The target is an E2 ubiquitin-conjugating enzyme, one of the proteins that carry ubiquitin on its way to a substrate. The site is a largely hydrophobic patch of β-sheet, bordered by acidic residues and the enzyme's C-terminal tail.

Target sequence: MFGNNNSRSQSSTATRRLMKEYRDLTADPLQDTITAGPVSEDNMLEWEALIQGPEGTPYEGGVFAARLVFPSDYPLNPFTMTFDPPLLHPNIYPNGLVCISILHPPGDDPMQYESASERWSPVQGVRSVLLSVLSMLAEPNIESGADIECCKLYRDNKPEFERRVREQVKNLLGI

The starting design, a helical minibinder of 70 residues: LRREVSQRREILIIALGYFASKANPENRREAHRLIAELERLKPVVQRDPPEADRRLARIFEKVKEEFARE

Folding the sequences together gives this model.
């Protein structure tokens, strides 16, 4: 019965894999500062993550919501991760989409990501991506920036970058 | 509405937990009281999202007043 249709098999496989990932994250939480799981148990292909800003960064004290959208052939291809509302960061597009190498499909950008960092592979998962995002928040990669203006700000006027981030954190708590 | 209110409730619980970890004893007790109120709000979010939203907004205002000077 199962696996009779390639499309159904991939979707069922993705759901089964994501149920395992969710169980693993629940049993062994990444840190006290991150929660992640499906928005509805009816659809394992859409998750919400709540990420607390790392101590010692301008994000400290903030809690940031991101949406994770999984393709039906997960884990062959990566999910997308989008902060909503958008978070000011060199490696986050102005619309909130996270741009890091671990989330780039294999062969999608052969030159830029091959040199320095891991690309997506099926052994990666939500846990590894969330760890990469925490690292990204603490140490932006301005050489491969997604938000060009934010990269310039970070490089040329880091105090102003940090001031704007801290203002964004304050505003989030006022919603 | 239910989804948005649920998310805002969780965000506030996490934020208050952070504030409590840094707060003096009086503010820590108040933060934990508000967290308990937010935890009790969970079933209201499911049954009556507009009422949960109104209560959440009031808690949000208390947080701003109590901890904005921090």
């Amino acid at each position: 019965m199962f696996g009779n249709n390639n499309s159904r098999s991939q979707s069922s496989t993705a759901t089964r894999r994501l149920m395992k990932e969710y169980r693993d994250l629940t049993a062994d939480p990444l840190q006290d500062t991150i929660t992640a799981g499906p928005v509805s148990e009816d659809n394992m292909l859409e998750w919400e993550a709540l990420i607390q800003g790392p101590e010692g960064t301008p994000y400290e004290g903030g809690v940031f919501a991101a949406r994770l959208v999984f393709p039906s052939d997960y884990p062959l291809n990566p999910f997308t991760m989008t902060f909503d509302p958008p978070l000011l960061h060199p490696n986050i597009y102005p619309n909130g989409l996270v741009c890091i190498s671990i989330l780039h499909p294999p062969g999608d950008d052969p030159m830029q990501y091959e040199s320095a960092s891991e690309r997506w592979s099926p052994v990666q998962g939500v846990r590894s991506v969330l760890l990469s995002v925490l690292s990204m928040l603490a140490e932006p990669n301005i050489e491969s920036g997604a938000d060009i203006e934010c990269c310039k700000l970070y490089r040329d006027n880091k105090p102003e970058f940090e001031r704007r981030v801290r203002e964004q954190v304050k505003n989030l708590l006022g919603i | 509405l239910r989804r948005e209110v649920s998310q805002r409730r969780e965000i506030l619980i996490i934020a208050l937990g952070y504030f409590a970890s840094k707060a003096n004893p009086e503010n820590r007790r108040e933060a934990h009281r508000l967290i308990a109120e937010l935890e009790r709000l969970k079933p209201v979010v499911q049954r009556d999202p507009p009422e949960a939203d109104r209560r959440l907004a009031r808690i949000f205002e208390k947080v701003k007043e109590e901890f904005a000077r921090e």

All structures here are predicted, and every change in binding is a computational model's judgment of them, not a measurement.

At the start, the binder's first helix lies across the sheet, with Ile11 and Ile14 against the target's Leu50 and Val63. Binder Gln7 hydrogen-bonds to target Glu48 on one side, and binder Tyr18 and Lys22 meet an acidic loop on the other. The third helix reaches the tail. Each mutant is compared with the parent sequence, meaning the best design up to that point.

What happens when Y18H in the first helix is combined with F60Q in the third?

The modelled interface improves greatly. His18 keeps the tyrosine's hydrogen bond to target Glu60 and its packing against Glu60 and Gly61, and adds a hydrogen bond to Glu55. Where Phe60 rested on target Leu173 and Gly174, Gln60 hydrogen-bonds to their backbone. Binder Arg8 also engages, bonding to the backbone of target Leu172 and Leu173. Both substitutions plausibly satisfy polar groups at the rim, though their shares cannot be separated. This mutant becomes the parent sequence.

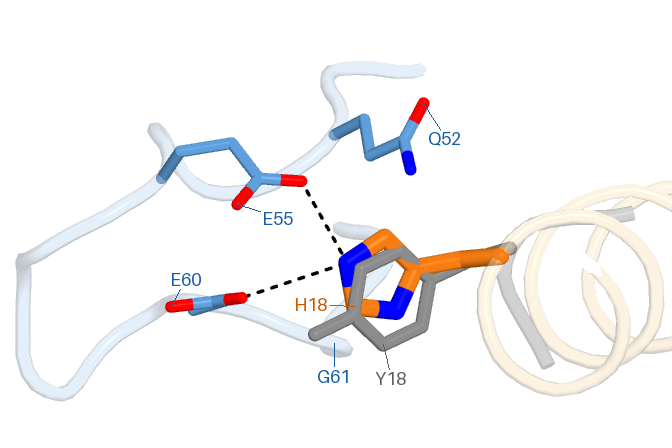
Y18H near target Glu55, Glu60 and Gly61, with the old side chain gray, the new one orange and target residues blue. Throughout, dashed lines are the polar contacts of just the one model drawn; only those that persist from model to model count as bonds in the text.

How does I11L, in the first helix, fare?

It is computed to be highly unfavorable. Ile11 sits on target Leu50 and Val63, whereas the leucine mutant cannot be placed on the target with confidence. The two residues match in size and hydrophobicity, so the shape of the β-branched isoleucine probably matters.

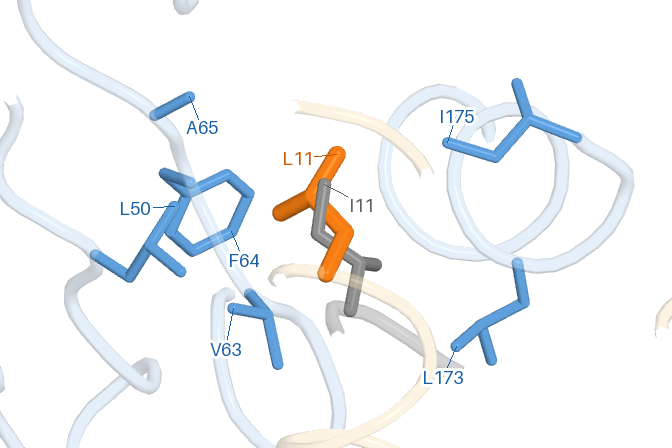
I11L among target Leu50, Val63, Ala65 and Leu173.

What does E66L do in the third helix?

It is predicted to be harmless, with no real gain. Neither side chain makes lasting contact with the target, which probably explains the indifference. Binder Arg8 loses its packing on target Leu173, and binder Gln60 its bond to Gly174, at no evident cost. The parent sequence keeps Glu66.

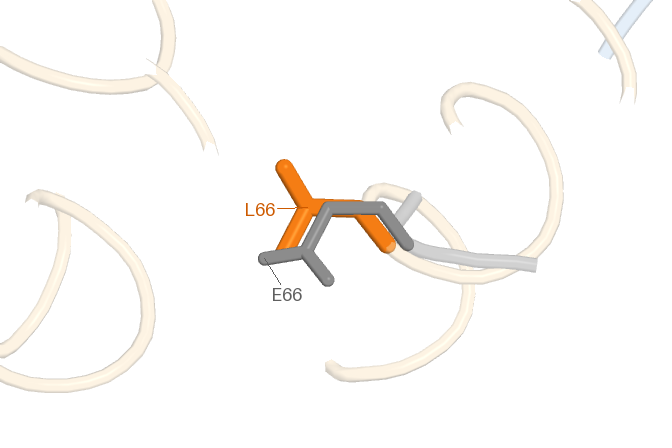
E66L, with no target residue near enough to draw.

Suppose the first helix carries Q7Y. What follows?

The modelled interface deteriorates sharply. Tyr7 still hydrogen-bonds to target Glu48, but lies against Leu50 instead of Ala65. Although binder Val63 gains contact with target Ile175, binder Arg3 loses a salt bridge to target Glu46, and Arg8 its bonds to the tail. The bulky ring may disturb how the helix sits.

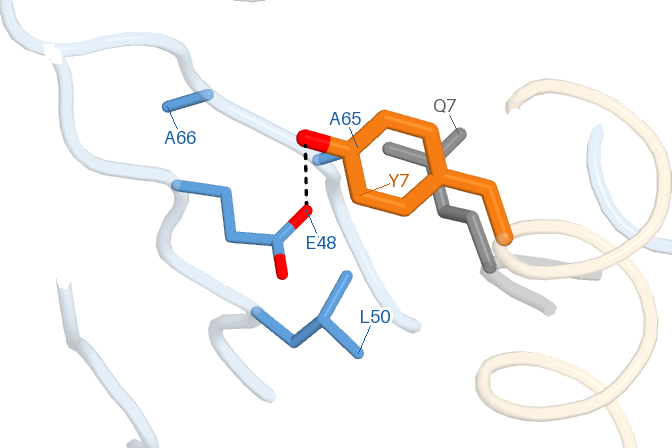
Q7Y beside target Glu48, Leu50 and Ala65.

What comes of pairing R8Y with I14L, both in the first helix?

This mutant is less likely to bind, by the model. Tyr8 retains packing and a backbone bond at target Leu173, but lacks arginine's bond to Leu172. Leu14 keeps target Leu50 and Val63 while losing Gln52, and binder Gln60 gives up its bond to Leu173. Each substitution thins the contacts, so either could be responsible.

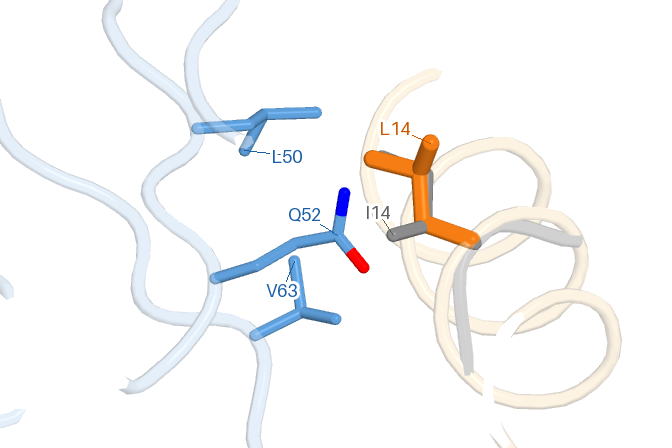
I14L against target Leu50, Gln52 and Val63.

How does the model judge H18S?

It predicts the substitution to be harmful. His18 bridges target Glu55 and Glu60, while serine only grazes Gln52, and binder Lys22 loses its salt bridge to Glu55. Serine can hydrogen-bond too, but seems too short to reach the acidic loop.

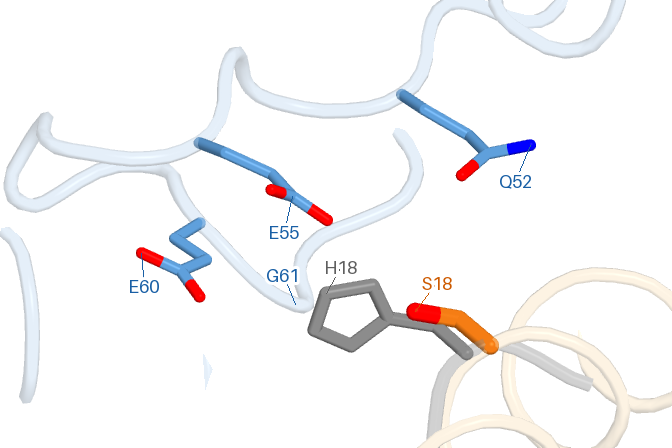
H18S near target Gln52, Glu55, Glu60 and Gly61.

What is the effect of A15L in the first helix together with F67Y in the third?

The pair is computed to be very unfavorable. In the parent sequence, Ala15 lies against target Leu173 and Phe67 against Ile175, but the mutant has no reliable docked arrangement. Leucine might overfill the space of alanine's methyl group, though this pair alone cannot assign the blame.

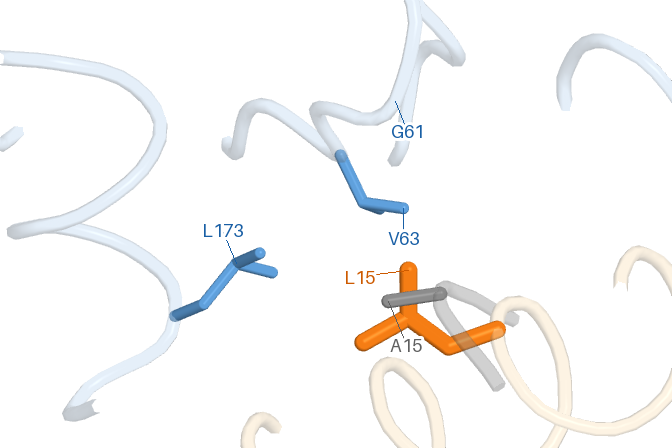
A15L beside target Gly61, Val63 and Leu173.

How do I14F and Q60E behave together?

The mutant is far less likely to bind, by the model. Phe14 keeps isoleucine's partners and spreads onto target Asp32 through Thr35 and Ile51, while the new glutamate at binder position 60 loses glutamine's bonds to the tail. The binder shifts, gaining contacts with target Gln52 and Ile175 but losing others at Val39, Ala65 and Leu172. The ring may push the helix aside, and a carboxylate cannot donate hydrogen bonds to backbone carbonyls. Either effect could outweigh the added packing.

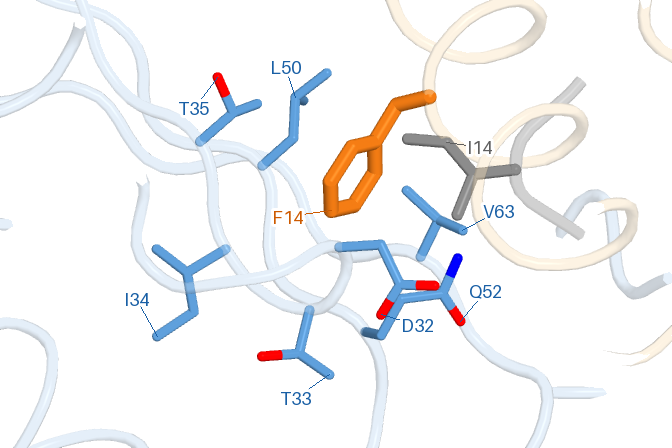
I14F with target Asp32 through Thr35, Leu50, Gln52 and Val63.

What about I14R on its own?

It is predicted to be very harmful. Arg14 still touches target Leu50 and Val63, and trades Gln52 for a hydrogen bond to Thr35. Binder His18 gains a bond to Gln52, but binder Gln7 lets go of Glu48, and Arg8 of Leu172. A long, charged side chain probably covers this hydrophobic patch poorly.

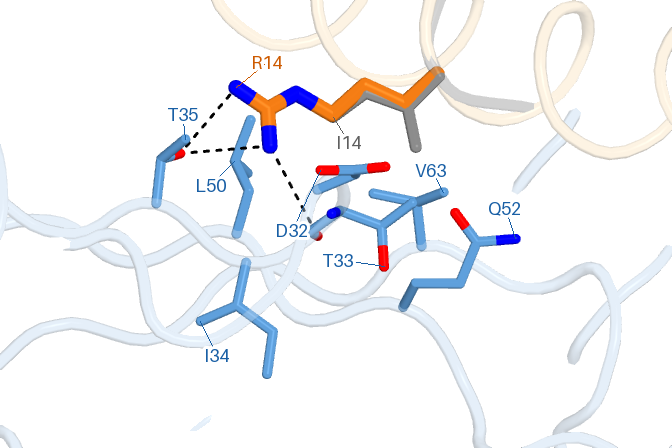
I14R near target Thr35, Leu50, Gln52 and Val63.

Where does Q60H leave the design?

The modelled interface is about as good as before. Histidine makes glutamine's hydrogen bonds to the backbone of target Leu173 and Gly174, suggesting that either donor can serve. Binder Arg8 loses its hold on the tail without an apparent penalty. Gln60 stays in the parent sequence.

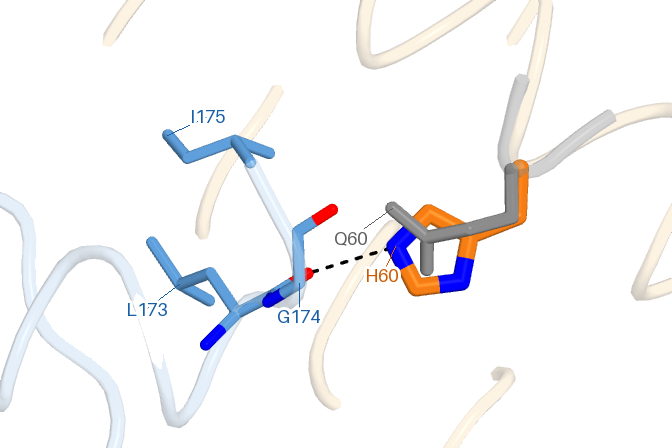
Q60H alongside target Leu173, Gly174 and Ile175.

What results from L12V in the first helix plus K64R in the third?

The modelled interface deteriorates badly. Val12 gives up leucine's faint contact with target Leu173. Arg64 bonds to the backbone of target Gly174 and rests on Ile175, both of which lysine only brushed, while binder Arg8 disengages from the tail. Since Q60H tolerates the same loss at Arg8, the contacts do not fully explain the drop.

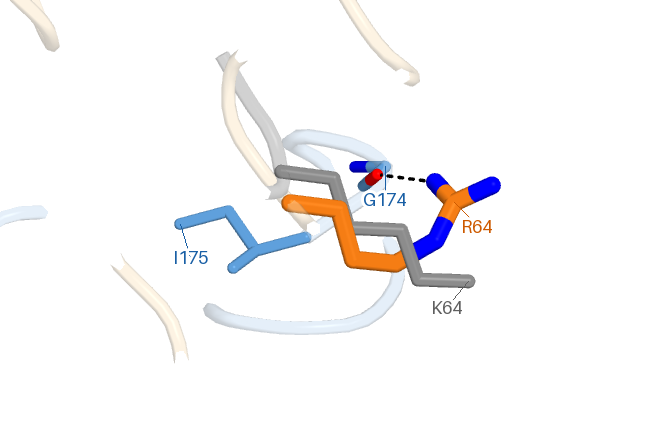
K64R next to target Gly174 and Ile175.

How does the binder respond to R8K with V63A, the latter in its third helix?

The combination is computed to be strongly unfavorable. Lys8 keeps none of arginine's contacts with target Leu172 and Leu173, Ala63 loses valine's light touch on Ile175, and binder Gln60 no longer bonds to Gly174. Arginine's broad guanidinium group may span neighboring carbonyls better than lysine's amine, but the smaller side chain at binder position 63 could also contribute.

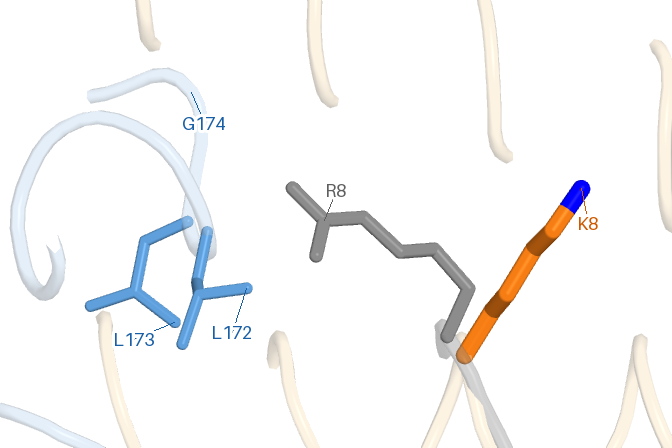
R8K by target Leu172, Leu173 and Gly174.

What does K22Q, in the first helix, bring?

By the model, binding becomes much less likely. Lys22 forms salt bridges with target Glu55 and Glu60, which the neutral glutamine hardly reaches. Binder Arg8 also leaves the tail, while binder Val63 settles against Ile175. The likeliest cause is the loss of positive charge beside the acidic loop.

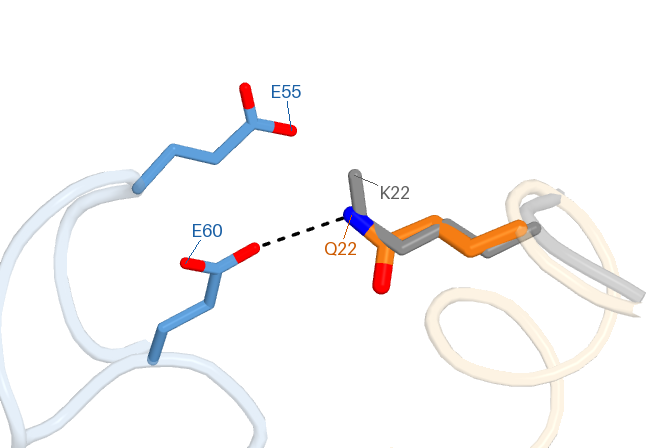
K22Q facing target Glu55 and Glu60.

And if the binder carries both I14D and V63E?

The pair is predicted to be severely harmful. Ile14 had covered target Leu50, Gln52 and Val63, and the binder's own Val63 had skimmed Ile175, but now the model finds no convincing placement. Burying carboxylates against nonpolar surfaces is costly, which may apply at either position.

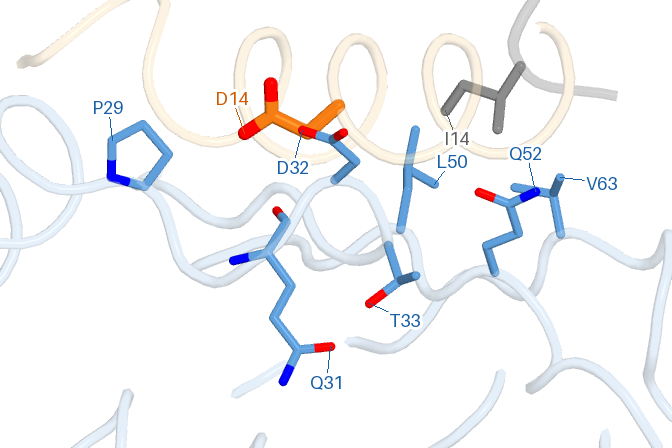
I14D, laid onto the pose of the parent sequence, near target Asp32, Leu50, Gln52 and Val63.

What does F67Y do by itself?

The modelled interface improves. Tyrosine lies against target Ile175 just as phenylalanine does, so the contacts do not show why, although a hydroxyl might suit a partly exposed edge. The result points to A15L as the probable problem in the earlier pair. Tyr67 joins His18 and Gln60 in the parent sequence.

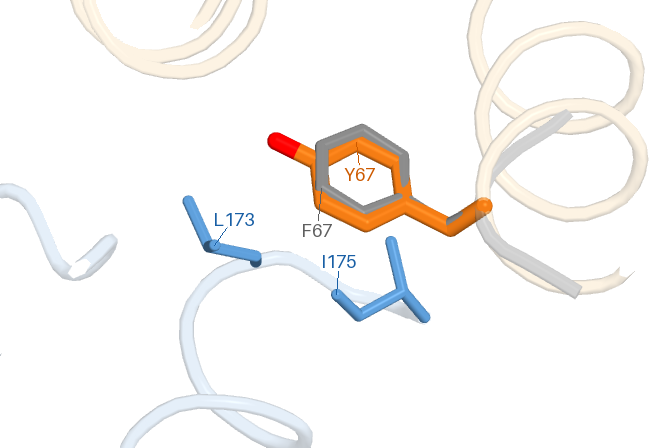
F67Y beside target Leu173 and Ile175.

How does Q7H compare with this parent sequence?

It is computed to be markedly unfavorable. His7 keeps the hydrogen bond to target Glu48 but loses the contact with Ala65. Binder Arg3 gains a salt bridge to Glu48, and binder Glu10 no longer sits near that like charge. Both changes look useful, so the contacts explain little. Tyrosine also loses Ala65, hinting that glutamine's slender, flexible chain fits better than a ring.

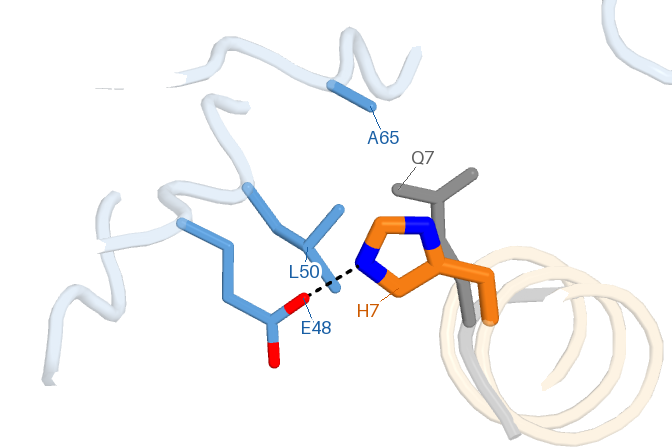
Q7H with target Glu48, Leu50 and Ala65.

What is the outcome of I11M?

The mutant is less likely to bind, by the model. Methionine meets target Leu50 and Val63, as isoleucine does, so no lost partner accounts for the decline. Taken with I11L, this suggests that the position rewards a particular shape beyond hydrophobicity.

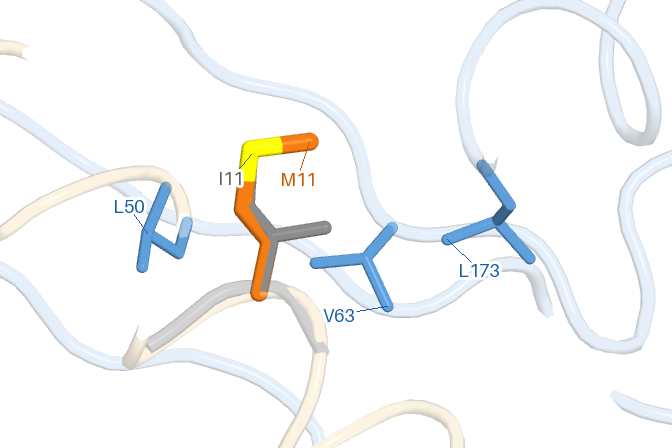
I11M against target Leu50, Val63 and Leu173.

The best design of the series carries Y18H, F60Q and F67Y. Its interface is predicted with confidence, and the model rates it far more likely to bind than the start.

Its sequence: LRREVSQRREILIIALGHFASKANPENRREAHRLIAELERLKPVVQRDPPEADRRLARIQEKVKEEYARE

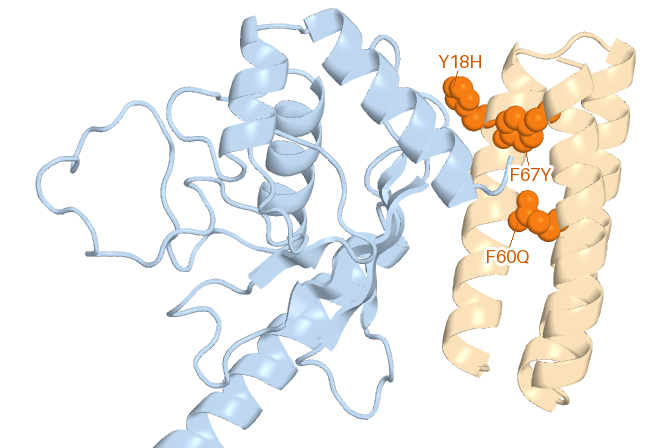
The whole final complex, with the target pale blue, the binder pale orange and the side chains changed by Y18H, F60Q and F67Y as orange spheres.

Against this target, the predictions favor a closely fitted hydrophobic center with polar contacts around it. Binder positions 11 and 14 do best with isoleucine over the target's Leu50 and Val63, and position 15 probably needs to stay small. Position 7 prefers glutamine, which reaches both target Glu48 and Ala65. The acidic loop holding target Glu55 and Glu60 is best met by histidine at binder position 18 and a positive charge at 22. At the target's tail, the model favors backbone hydrogen bonds from glutamine or histidine at binder position 60 and probably arginine at 8, with tyrosine at 67 against target Ile175. Binder position 66, away from the contacts, accepts glutamate or leucine.

The predictions argue against rings at binder position 7, leucine or methionine at 11, charge and possibly extra bulk at 14, a short side chain at 18, and removal of the charge at 22. They also caution that a conservative substitution can be costly, and that added contacts need not make a better modelled interface.